Mutating an antibody Fv against a DUF2442 domain-containing protein

The starting design is an antibody Fv set against a strand of its target, a DUF2442 domain-containing protein from Actinomycetes.

Target sequence: MNRRDARFTAGPYDGKFLVAEEDASGSIAALVCDGRPGALETIADFWFADLRELEIGVTEDGWNVEWLPSGSLGTPR

Starting design: VH: EVQLQESGPGLAKPSQTLSLTCSVTGSDIDYYRWNWIRKFPGNKLEYMGYILYSGRIFYNPSLKSQISITRDTSKNHYYLQLNSVTTEDTATYYCARSGNEEKHLDVWGTGTTVTVSS VL: DIVLTQSPASLPVSLGQRATISCRASKSLFFIRMDFLHWYQQKPGQPPKPLIYLASNLASGVPARFSGSGSGTDFTLNIHPVEEEDAATYYCQHSFQVLRTFGGGTKLEIK

Modelled complex:
């Protein structure tokens, strides 16, 4: 299963984290999380048709992320 | 045509566990999001939680010590369990479907009323 | 928690007139091109029925006399012209966060 981890560096979630998981159909469950790496709690969840749509949405709304090594944030609650 | 139907005990005593079933026809619960909502006397609505198509579950934090949501994909059912109920859990309970992207509650069950009293 | 404040709590209106219901959110509900604010209608003895999703889109089967507008924190449901069958309680609801919340409801009454 493909997963992308990130930290928000701008926008309404600045300082929070993103865990984006691709399912078998290629769609993305994007979890917005609060807390610290290894102890994250999900505060919002969004859905995208694929990773490109997520990346476009983040970019178009001016939400900057710093991409992190996959799995580095642990499993959010 | 998509139809959701709740079933439950109607009556419960304080400290008991409340168990409800949502039976889904016309939609496969391996898709969409599957929600539980309740309406209190006085017409206030409370969102309780949901289970995603992937099996991932989210709960209202105020309920997380009591609530469990599960599903049986072979029966196309999903379930609500509330532990240690009180009279404040008296409500009409609804199951409802929502889409993945827009997330609005597009199909609702008919509701089942549960009264918690001594 | 995101609080949704509906006003008014009770709305008497004459047939054929315009009904305007307000919903204000304590935080912006906008994320990536969408406002995650929805409207439902509930009549006595019935489950809620979807009316408007994502602030302004009509749900399936909903007459064009219903409309939604607004963005961010301030949202409006309009009904024009009001018909007798519109007597109901109307709720706004957000799906922005894991903890979805509902507004307190607006009871529309035909004078």
């Amino acid at each position: 299963m493909n997963r992308r981890d990130a930290r928000f560096t701008a926008g309404p979630y600045d300082g929070k984290f993103l865990v984006a998981e691709e399912d078998a159909s290629g769609s993305i469950a994007a979890l917005v999380c609060d807390g610290r790496p290894g102890a994250l709690e999900t505060i919002a969840d969004f859905w995208f048709a694929d990773l490109r749509e997520l990346e476009i949405g983040v970019t178009e709304d001016g939400w900057n992320v710093e991409w992190l090594p996959s799995g580095s944030l642990g499993t959010p609650r | 045509e998509v139809q959701l139907q709740e079933s439950g005990p109607g009556l419960a005593k304080p400290s008991q566990t409340l168990s409800l079933t949502c039976s889904v026809t016309g939609s496969d619960i391996d898709y969409y999001r599957w929600n539980w909502i309740r309406k209190f006397p006085g017409n206030k609505l409370e969102y309780m939680g949901y289970i995603l198509y992937s099996g991932r579950i989210f709960y209202n934090p105020s309920l997380k010590s009591q609530i469990s949501i599960t599903r049986d994909t072979s029966k196309n059912h999903y379930y609500l369990q509330l532990n240690s109920v009180t009279t404040e859990d008296t409500a009409t309970y609804y199951c409802a479907r929502s889409g993945n992207e827009e997330k609005h509650l597009d199909v609702w069950g008919t509701g089942t009323t549960v009264t918690v009293s001594s | 928690d995101i609080v949704l404040t509906q006003s008014p709590a009770s709305l008497p209106v004459s047939l054929g007139q315009r009904a305007t219901i307000s919903c204000r959110a304590s935080k912006s509900l906008f994320f990536i091109r969408m406002d995650f604010l929805h409207w439902y209608q509930q009549k006595p003895g019935q489950p809620p029925k979807p009316l408007i999703y994502l602030a302004s889109n009509l749900a399936s089967g909903v007459p064009a006399r219903f409309s939604g507008s607004g963005s961010g924190t301030d949202f409006t449901l309009n009904i024009h012209p009001v018909e007798e069958e519109d007597a109901a309680t109307y709720y706004c609801q957000h799906s922005f966060q894991v903890l979805r919340t509902f507004g307190g409801g607006t009871k529309l009454e035909i004078k």

All structures and binding changes here come from computation, not experiment. H: and L: mark the antibody's heavy and light chains, and unprefixed residues are the target's. Numbering is sequential along each chain.

The strand runs from T42 to F48. Its D45 forms salt bridges with H:R33 and L:R100 and a hydrogen bond with H:Y50. H:Y53, H:N100 and H:E101 surround W47, while L:V98 pairs backbone to backbone with I43. CDR-L1 covers F46, F48 and the nearby Y13, D61 and W63. Each mutant is made from the best design so far, called the parent.

1. If the parent acquires L:F31D, in CDR-L1, which way does predicted binding move? Downward. The phenylalanine lies against Y13, F46 and W63. Aspartate hydrogen-bonds to Y13 and W63 and still touches F46, but L:I32 loses its backbone bond to D61. The new bonds may not repay the loss of ring surface.

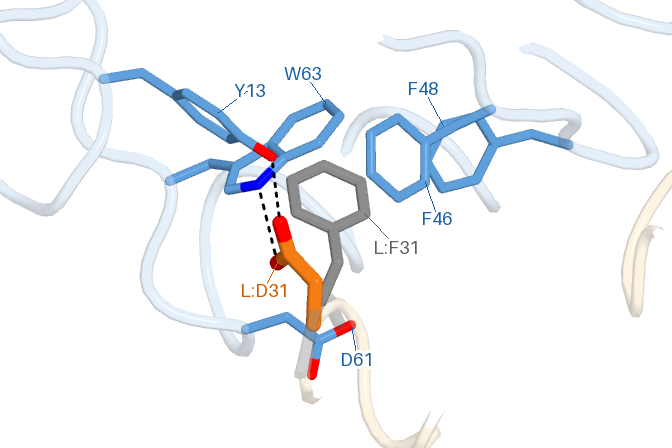
L:F31D beside Y13, F46 and W63, with the old side chain gray, the new one orange and target residues blue. Only one of the repeated predictions is pictured each time, with dashes for its possible hydrogen bonds; the text goes by what most predictions agree on, which may be fewer bonds.

2. Which direction does modelled binding take with H:R33L, H:N100L and L:F96L? It falls. Leucine in CDR-H1 gives up the salt bridge to D45, although H:K103 forms one. H:L100 stays on W47, and L:L96, in CDR-L3, shifts from Y13 to F46. The lost arginine is a plausible cause, but the mutations are not separated.

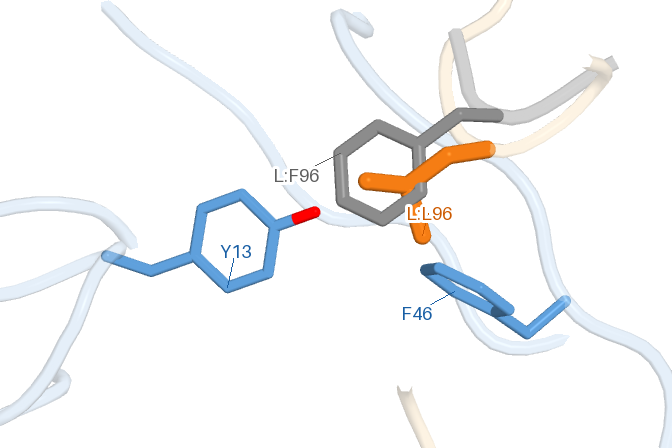
L:F96L with Y13 and F46.

3. Where does a mutant with H:F58K, H:N100S and L:F36I stand in predicted binding? Far behind the parent. The original residues, in CDR-H2, CDR-H3 and CDR-L1, touch T42, W47 and F46 respectively. Two aromatic rings go at once, but the mutant cannot be placed reliably on the target, so the cause stays open.

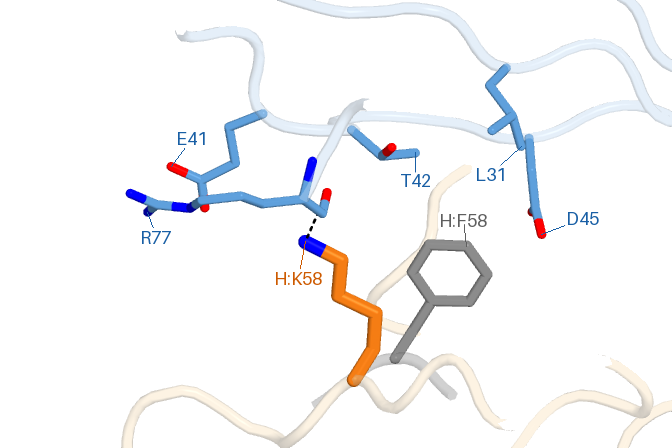
H:F58K near L31, T42 and D45.

4. Are H:R56H, H:F58Y and L:F36A together an expected gain or loss? A large loss. In the parent, H:R56 in CDR-H2 hydrogen-bonds to the P76 backbone, H:F58 meets T42 and L:F36 meets F46. Alanine removes most of that last side chain, though the modelled complex is too uncertain to assign blame.

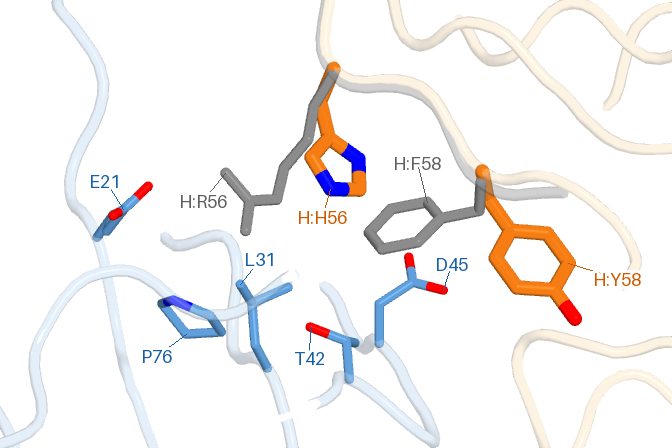
H:R56H and H:F58Y laid onto the parent's pose, near E21, T42 and P76.

5. How does H:E101Y, in CDR-H3, change computed binding? It erodes it. Tyrosine rests against W47 just as glutamate does, so the ring finds no new partner. Meanwhile H:R56 releases P76 and H:F58 leaves T42, which suggests that the added bulk shifts the heavy chain's fit.

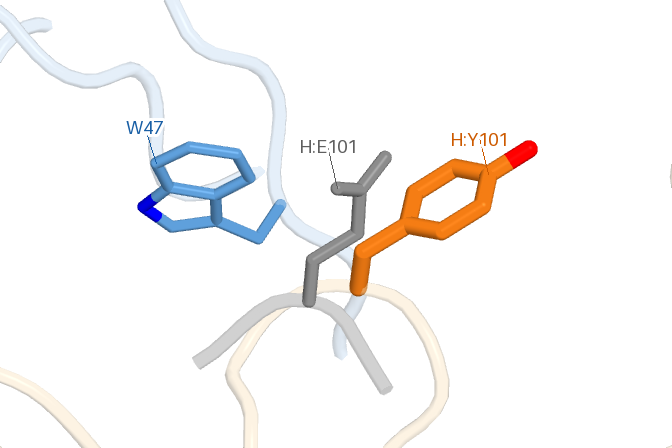
H:E101Y beside W47.

6. Does L:F31Y retain, exceed or fall short of the parent's predicted binding? It falls short. Tyrosine keeps Y13, F46 and W63 and reaches P12, but its hydroxyl makes no hydrogen bond to the target. Neighboring L:I32 loses F48 and G57, so even this small addition may crowd the loop.

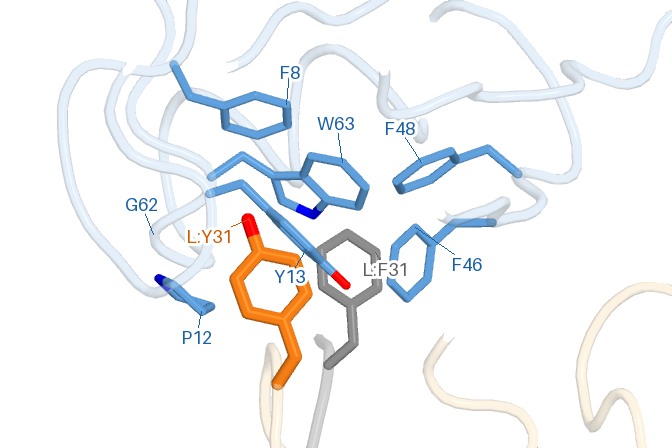
L:F31Y among P12, Y13, F46 and W63.

7. Suppose the parent takes on L:I32S, in CDR-L1: where does predicted binding go? Upward, and this mutant becomes the parent. Isoleucine touches F48, G57, V58 and D61, whereas serine hydrogen-bonds to D61 and W63. L:F31 now reaches P12, and H:R56 trades P76 for T42 and the R77 backbone. The polar bonds and the resettled fit apparently outweigh the lost packing and a broken salt bridge between L:R33 and E60.

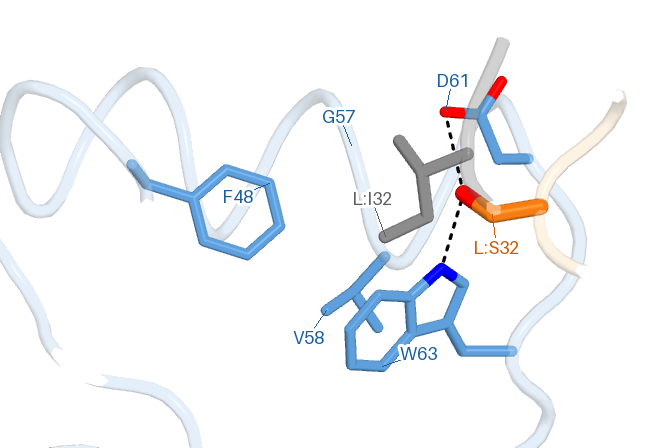
L:I32S with F48, D61 and W63.

8. Which way does H:N100D, in CDR-H3, move computed binding? Sharply down. Both side chains lie against W47, but backbone hydrogen bonds disappear elsewhere: H:R56 to R77, L:R33 to E60 and L:F96 to Y13. An added negative charge may sit poorly against this acidic target, though the local contacts do not explain so large a drop.

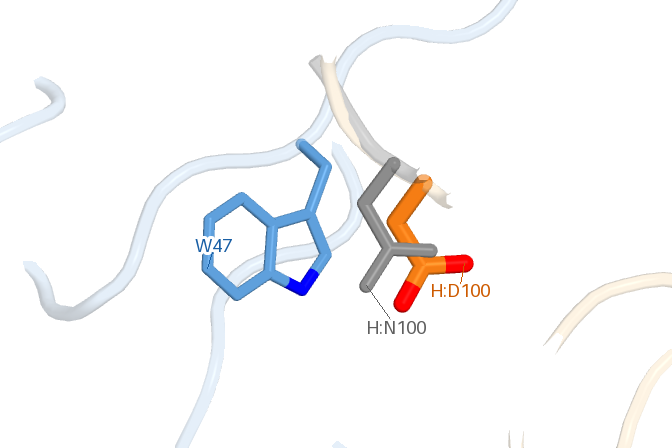
H:N100D beside W47.

9. Where does L:V98L, in CDR-L3, place the design in modelled binding? Behind the parent. Leucine keeps the backbone pairing with I43 and extends valine's contact with I43 and A44 to T42 and D45. However, H:Y50 loses its hydrogen bond to D45. The longer side chain may fit this strand less well despite touching more of it.

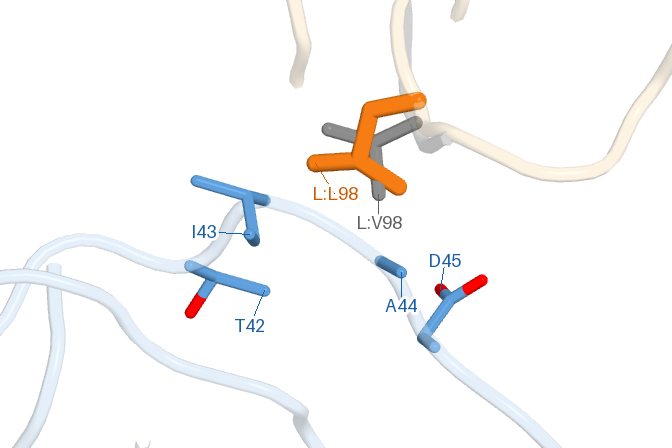
L:V98L along T42, I43, A44 and D45.

10. Do H:Y50K, H:S54K and L:F31L amount to a predicted gain or loss? A heavy loss. The lysines, both in CDR-H2, replace a tyrosine bonded to D45 and a serine that grazes D23, while leucine replaces the ring among P12, Y13, F46 and W63. No dependable binding pose emerges, so positive charge near acidic residues is evidently no guarantee.

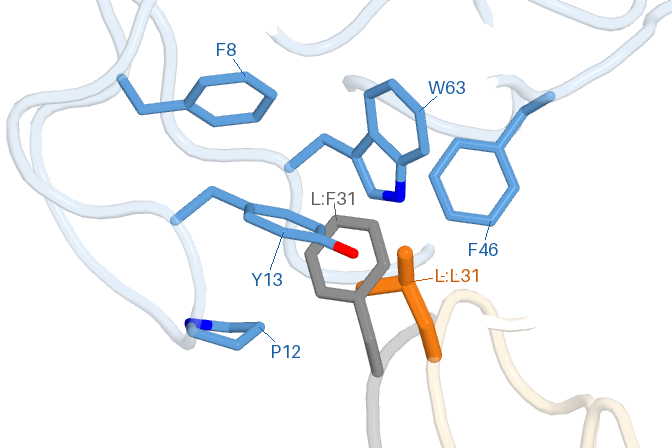
L:F31L near P12, Y13, F46 and W63.

11. What do L:F31L, L:F36R and L:F96L do to expected binding? They weaken it greatly. In the parent, these phenylalanines together cover P12, Y13, F46 and W63. Stripping the rings from that largely aromatic patch and adding a charge could explain the result, but the mutant's placement is too uncertain to tell.

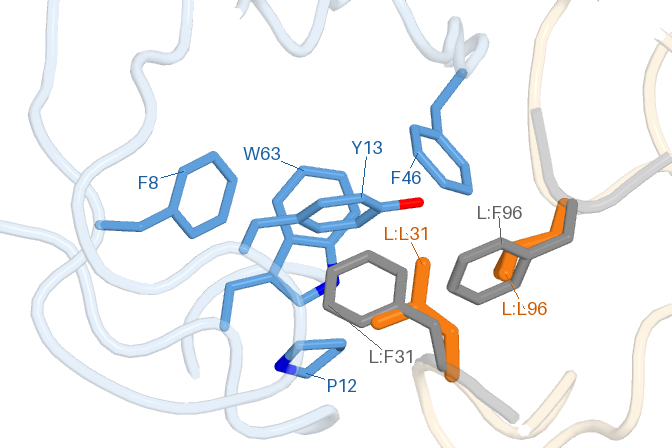
L:F31L and L:F96L laid onto the parent's pose, near Y13, F46 and W63.

12. With H:L52N, H:E101Y and L:F36Q, is predicted binding retained, exceeded or reduced? Reduced, by a wide margin. H:L52 in CDR-H2 only brushes D45, and asparagine holds no lasting contact. H:Y101 hardly reaches W47, and L:Q36 lets go of F46. Both target rings lose cover, and H:E101Y is already known to be unfavorable alone in the starting design.

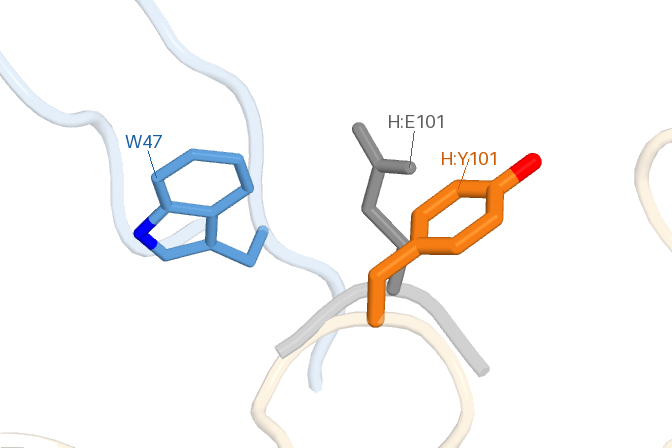
H:E101Y next to W47.

13. If the parent gains H:L52W, H:N100D and L:S32L, which way is binding expected to move? Upward, and all three are carried forward. Tryptophan spreads over A29, D45 and W47, where leucine scarcely meets the target. L:L32 exchanges serine's hydrogen bonds for packing against F46, F48 and G57 and a backbone bond to D61. H:D100 stays on W47, and H:R56 gains a salt bridge to E21. Because H:N100D alone lowers predicted binding, the larger hydrophobic side chains probably supply the gain, though neither is tested separately.

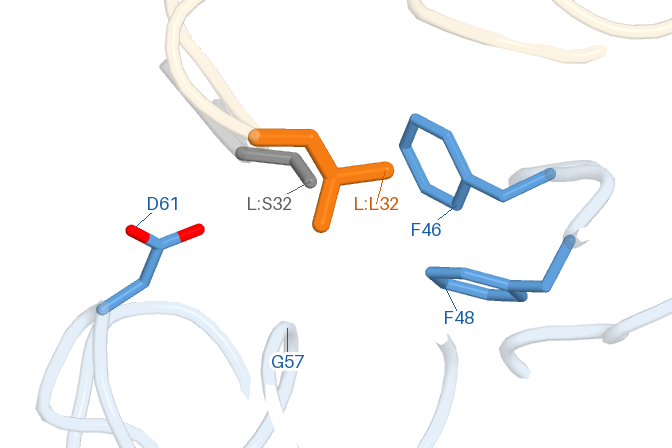
L:S32L with F46, F48, G57 and D61, the old binder laid onto the new pose.

14. Which direction does computed binding take with H:R56Y, in CDR-H2? It rises, making this mutant the parent. Arginine touches L31, pairs with E21 and bonds to the P76 backbone. Tyrosine gives up those polar links but lies against L31, T42 and R77 and hydrogen-bonds to T42, while H:Y53 gains a bond to W47. A ring with a hydroxyl seems to suit this partly nonpolar spot, and it removes a positive charge near R77.

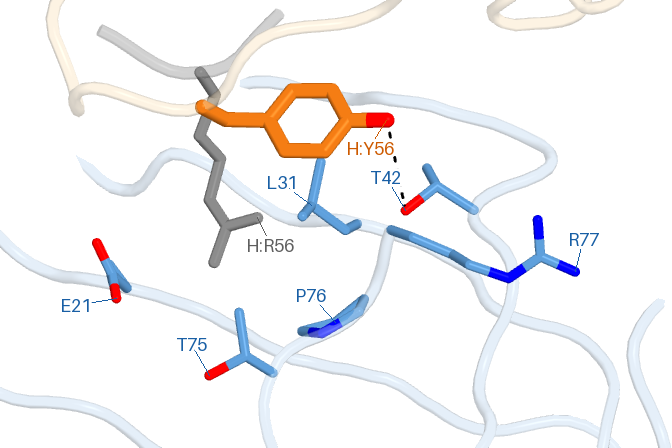
H:R56Y among E21, L31, T42 and R77.

15. Where does L:V98L stand in predicted binding against this parent? Far behind. Leucine and valine both contact T42 through D45 and pair with the I43 backbone, but H:Y56 loses its hydrogen bond to T42. As in mutant 9, leucine appears to disturb a heavy-chain bond to the same strand.

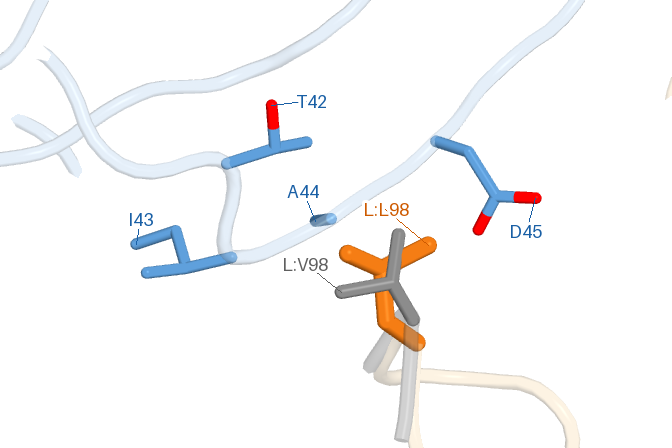
L:V98L against T42, I43, A44 and D45.

16. Is the combination of H:R33K, L:R33G and L:V98L a modelled gain or loss? A large loss. Lysine preserves the salt bridge to D45, glycine in CDR-L1 drops the one to E60, and leucine repeats valine's contacts. L:V98L alone causes a large predicted loss in this parent, so little can be inferred about either arginine.

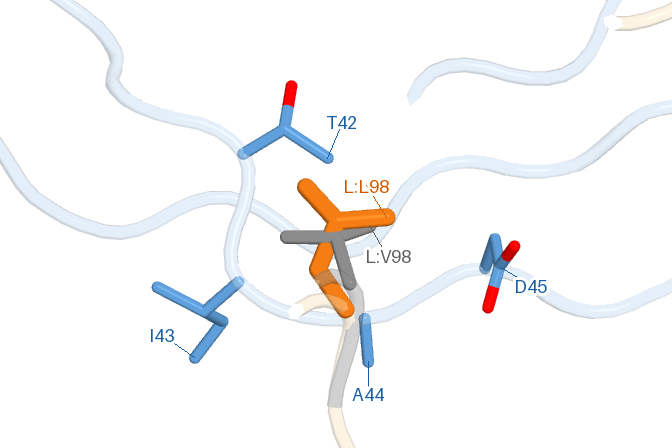
L:V98L beside the strand from T42 to D45.

17. How does H:E101Q alter predicted binding? It leaves it about as is, and the parent stays. Glutamine is close to glutamate in size and rests on W47 in the same way. Together with the tyrosine result, this suggests that shape matters more than charge here.

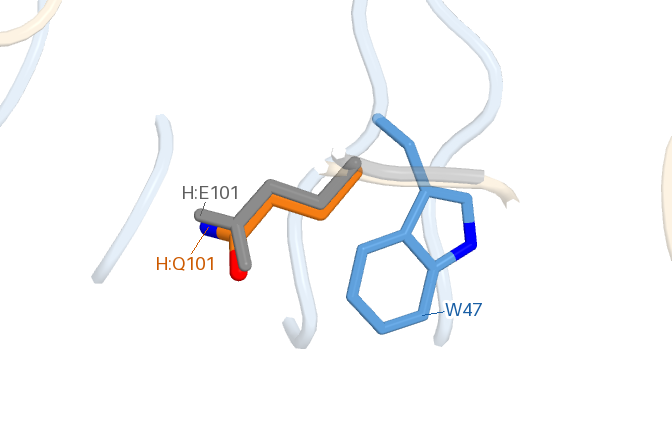
H:E101Q beside W47.

18. Does a mutant with H:D100Q, L:F31E and L:R33G retain, exceed or fall short of the parent's computed binding? It roughly retains it, and the parent is kept. H:Q100 stays on W47. L:E31 loses P12 but lies against Y13 and F46 and hydrogen-bonds to W63, perhaps helped by being longer than aspartate. L:G33 gives up E60 and only skims D61. Gains and losses may cancel, but neither the ring nor that salt bridge looks indispensable.

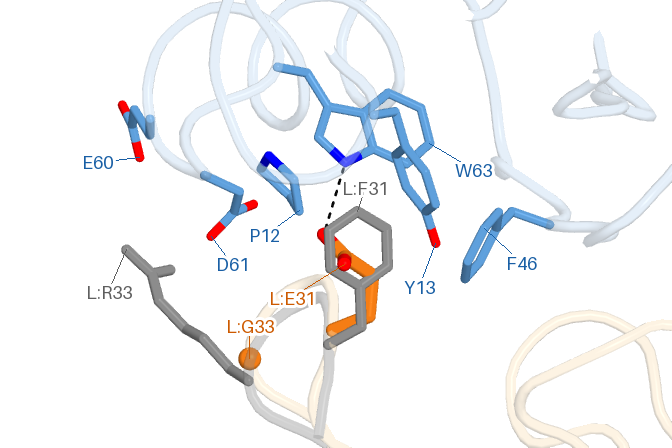
L:F31E and L:R33G with Y13, F46, E60, D61 and W63.

The best design overall is mutant 14, which differs from the start by H:L52W, H:R56Y, H:N100D and L:I32L. Its predicted binding is far better than the starting design's, and its interface is modelled with confidence.

Final design: VH: EVQLQESGPGLAKPSQTLSLTCSVTGSDIDYYRWNWIRKFPGNKLEYMGYIWYSGYIFYNPSLKSQISITRDTSKNHYYLQLNSVTTEDTATYYCARSGDEEKHLDVWGTGTTVTVSS VL: DIVLTQSPASLPVSLGQRATISCRASKSLFFLRMDFLHWYQQKPGQPPKPLIYLASNLASGVPARFSGSGSGTDFTLNIHPVEEEDAATYYCQHSFQVLRTFGGGTKLEIK

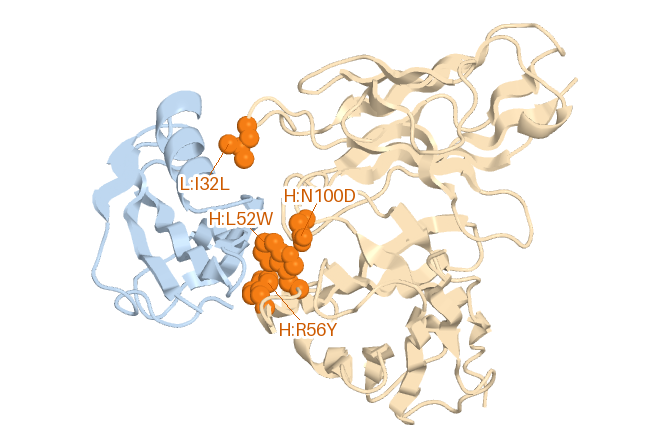
The final complex, with the target pale blue, the binder pale orange and the side chains that differ from the start as orange spheres.

The predictions favor a binder that grips the strand from T42 to F48 from both chains. D45 anchors the polar contacts, meeting positive side chains at H:R33, H:K103 and L:R100 and the hydroxyl of H:Y50. Tyrosine at H:56 suits L31, T42 and R77, and valine at L:98 suits the backbone pairing with I43. The best design also spreads H:W52 over A29, L31 and D45 through W47, and sets L:L32 against F46, F48, D61 and W63. Those two are supported only as part of a combination, and serine at L:32 also improves on isoleucine.

Around Y13, F46 and W63, the predictions favor phenylalanine at L:31 over aspartate or tyrosine, with glutamate tolerated in one combination. L:F36 is best kept, since every mutant replacing it has much weaker predicted binding, although it is never changed alone. Beside W47, glutamate or glutamine serves at H:101, and H:D100 should not be mistaken for a benefit in itself. The changes to avoid are leucine at L:98, tyrosine at H:101, H:N100D on its own, and removing several interface rings at once.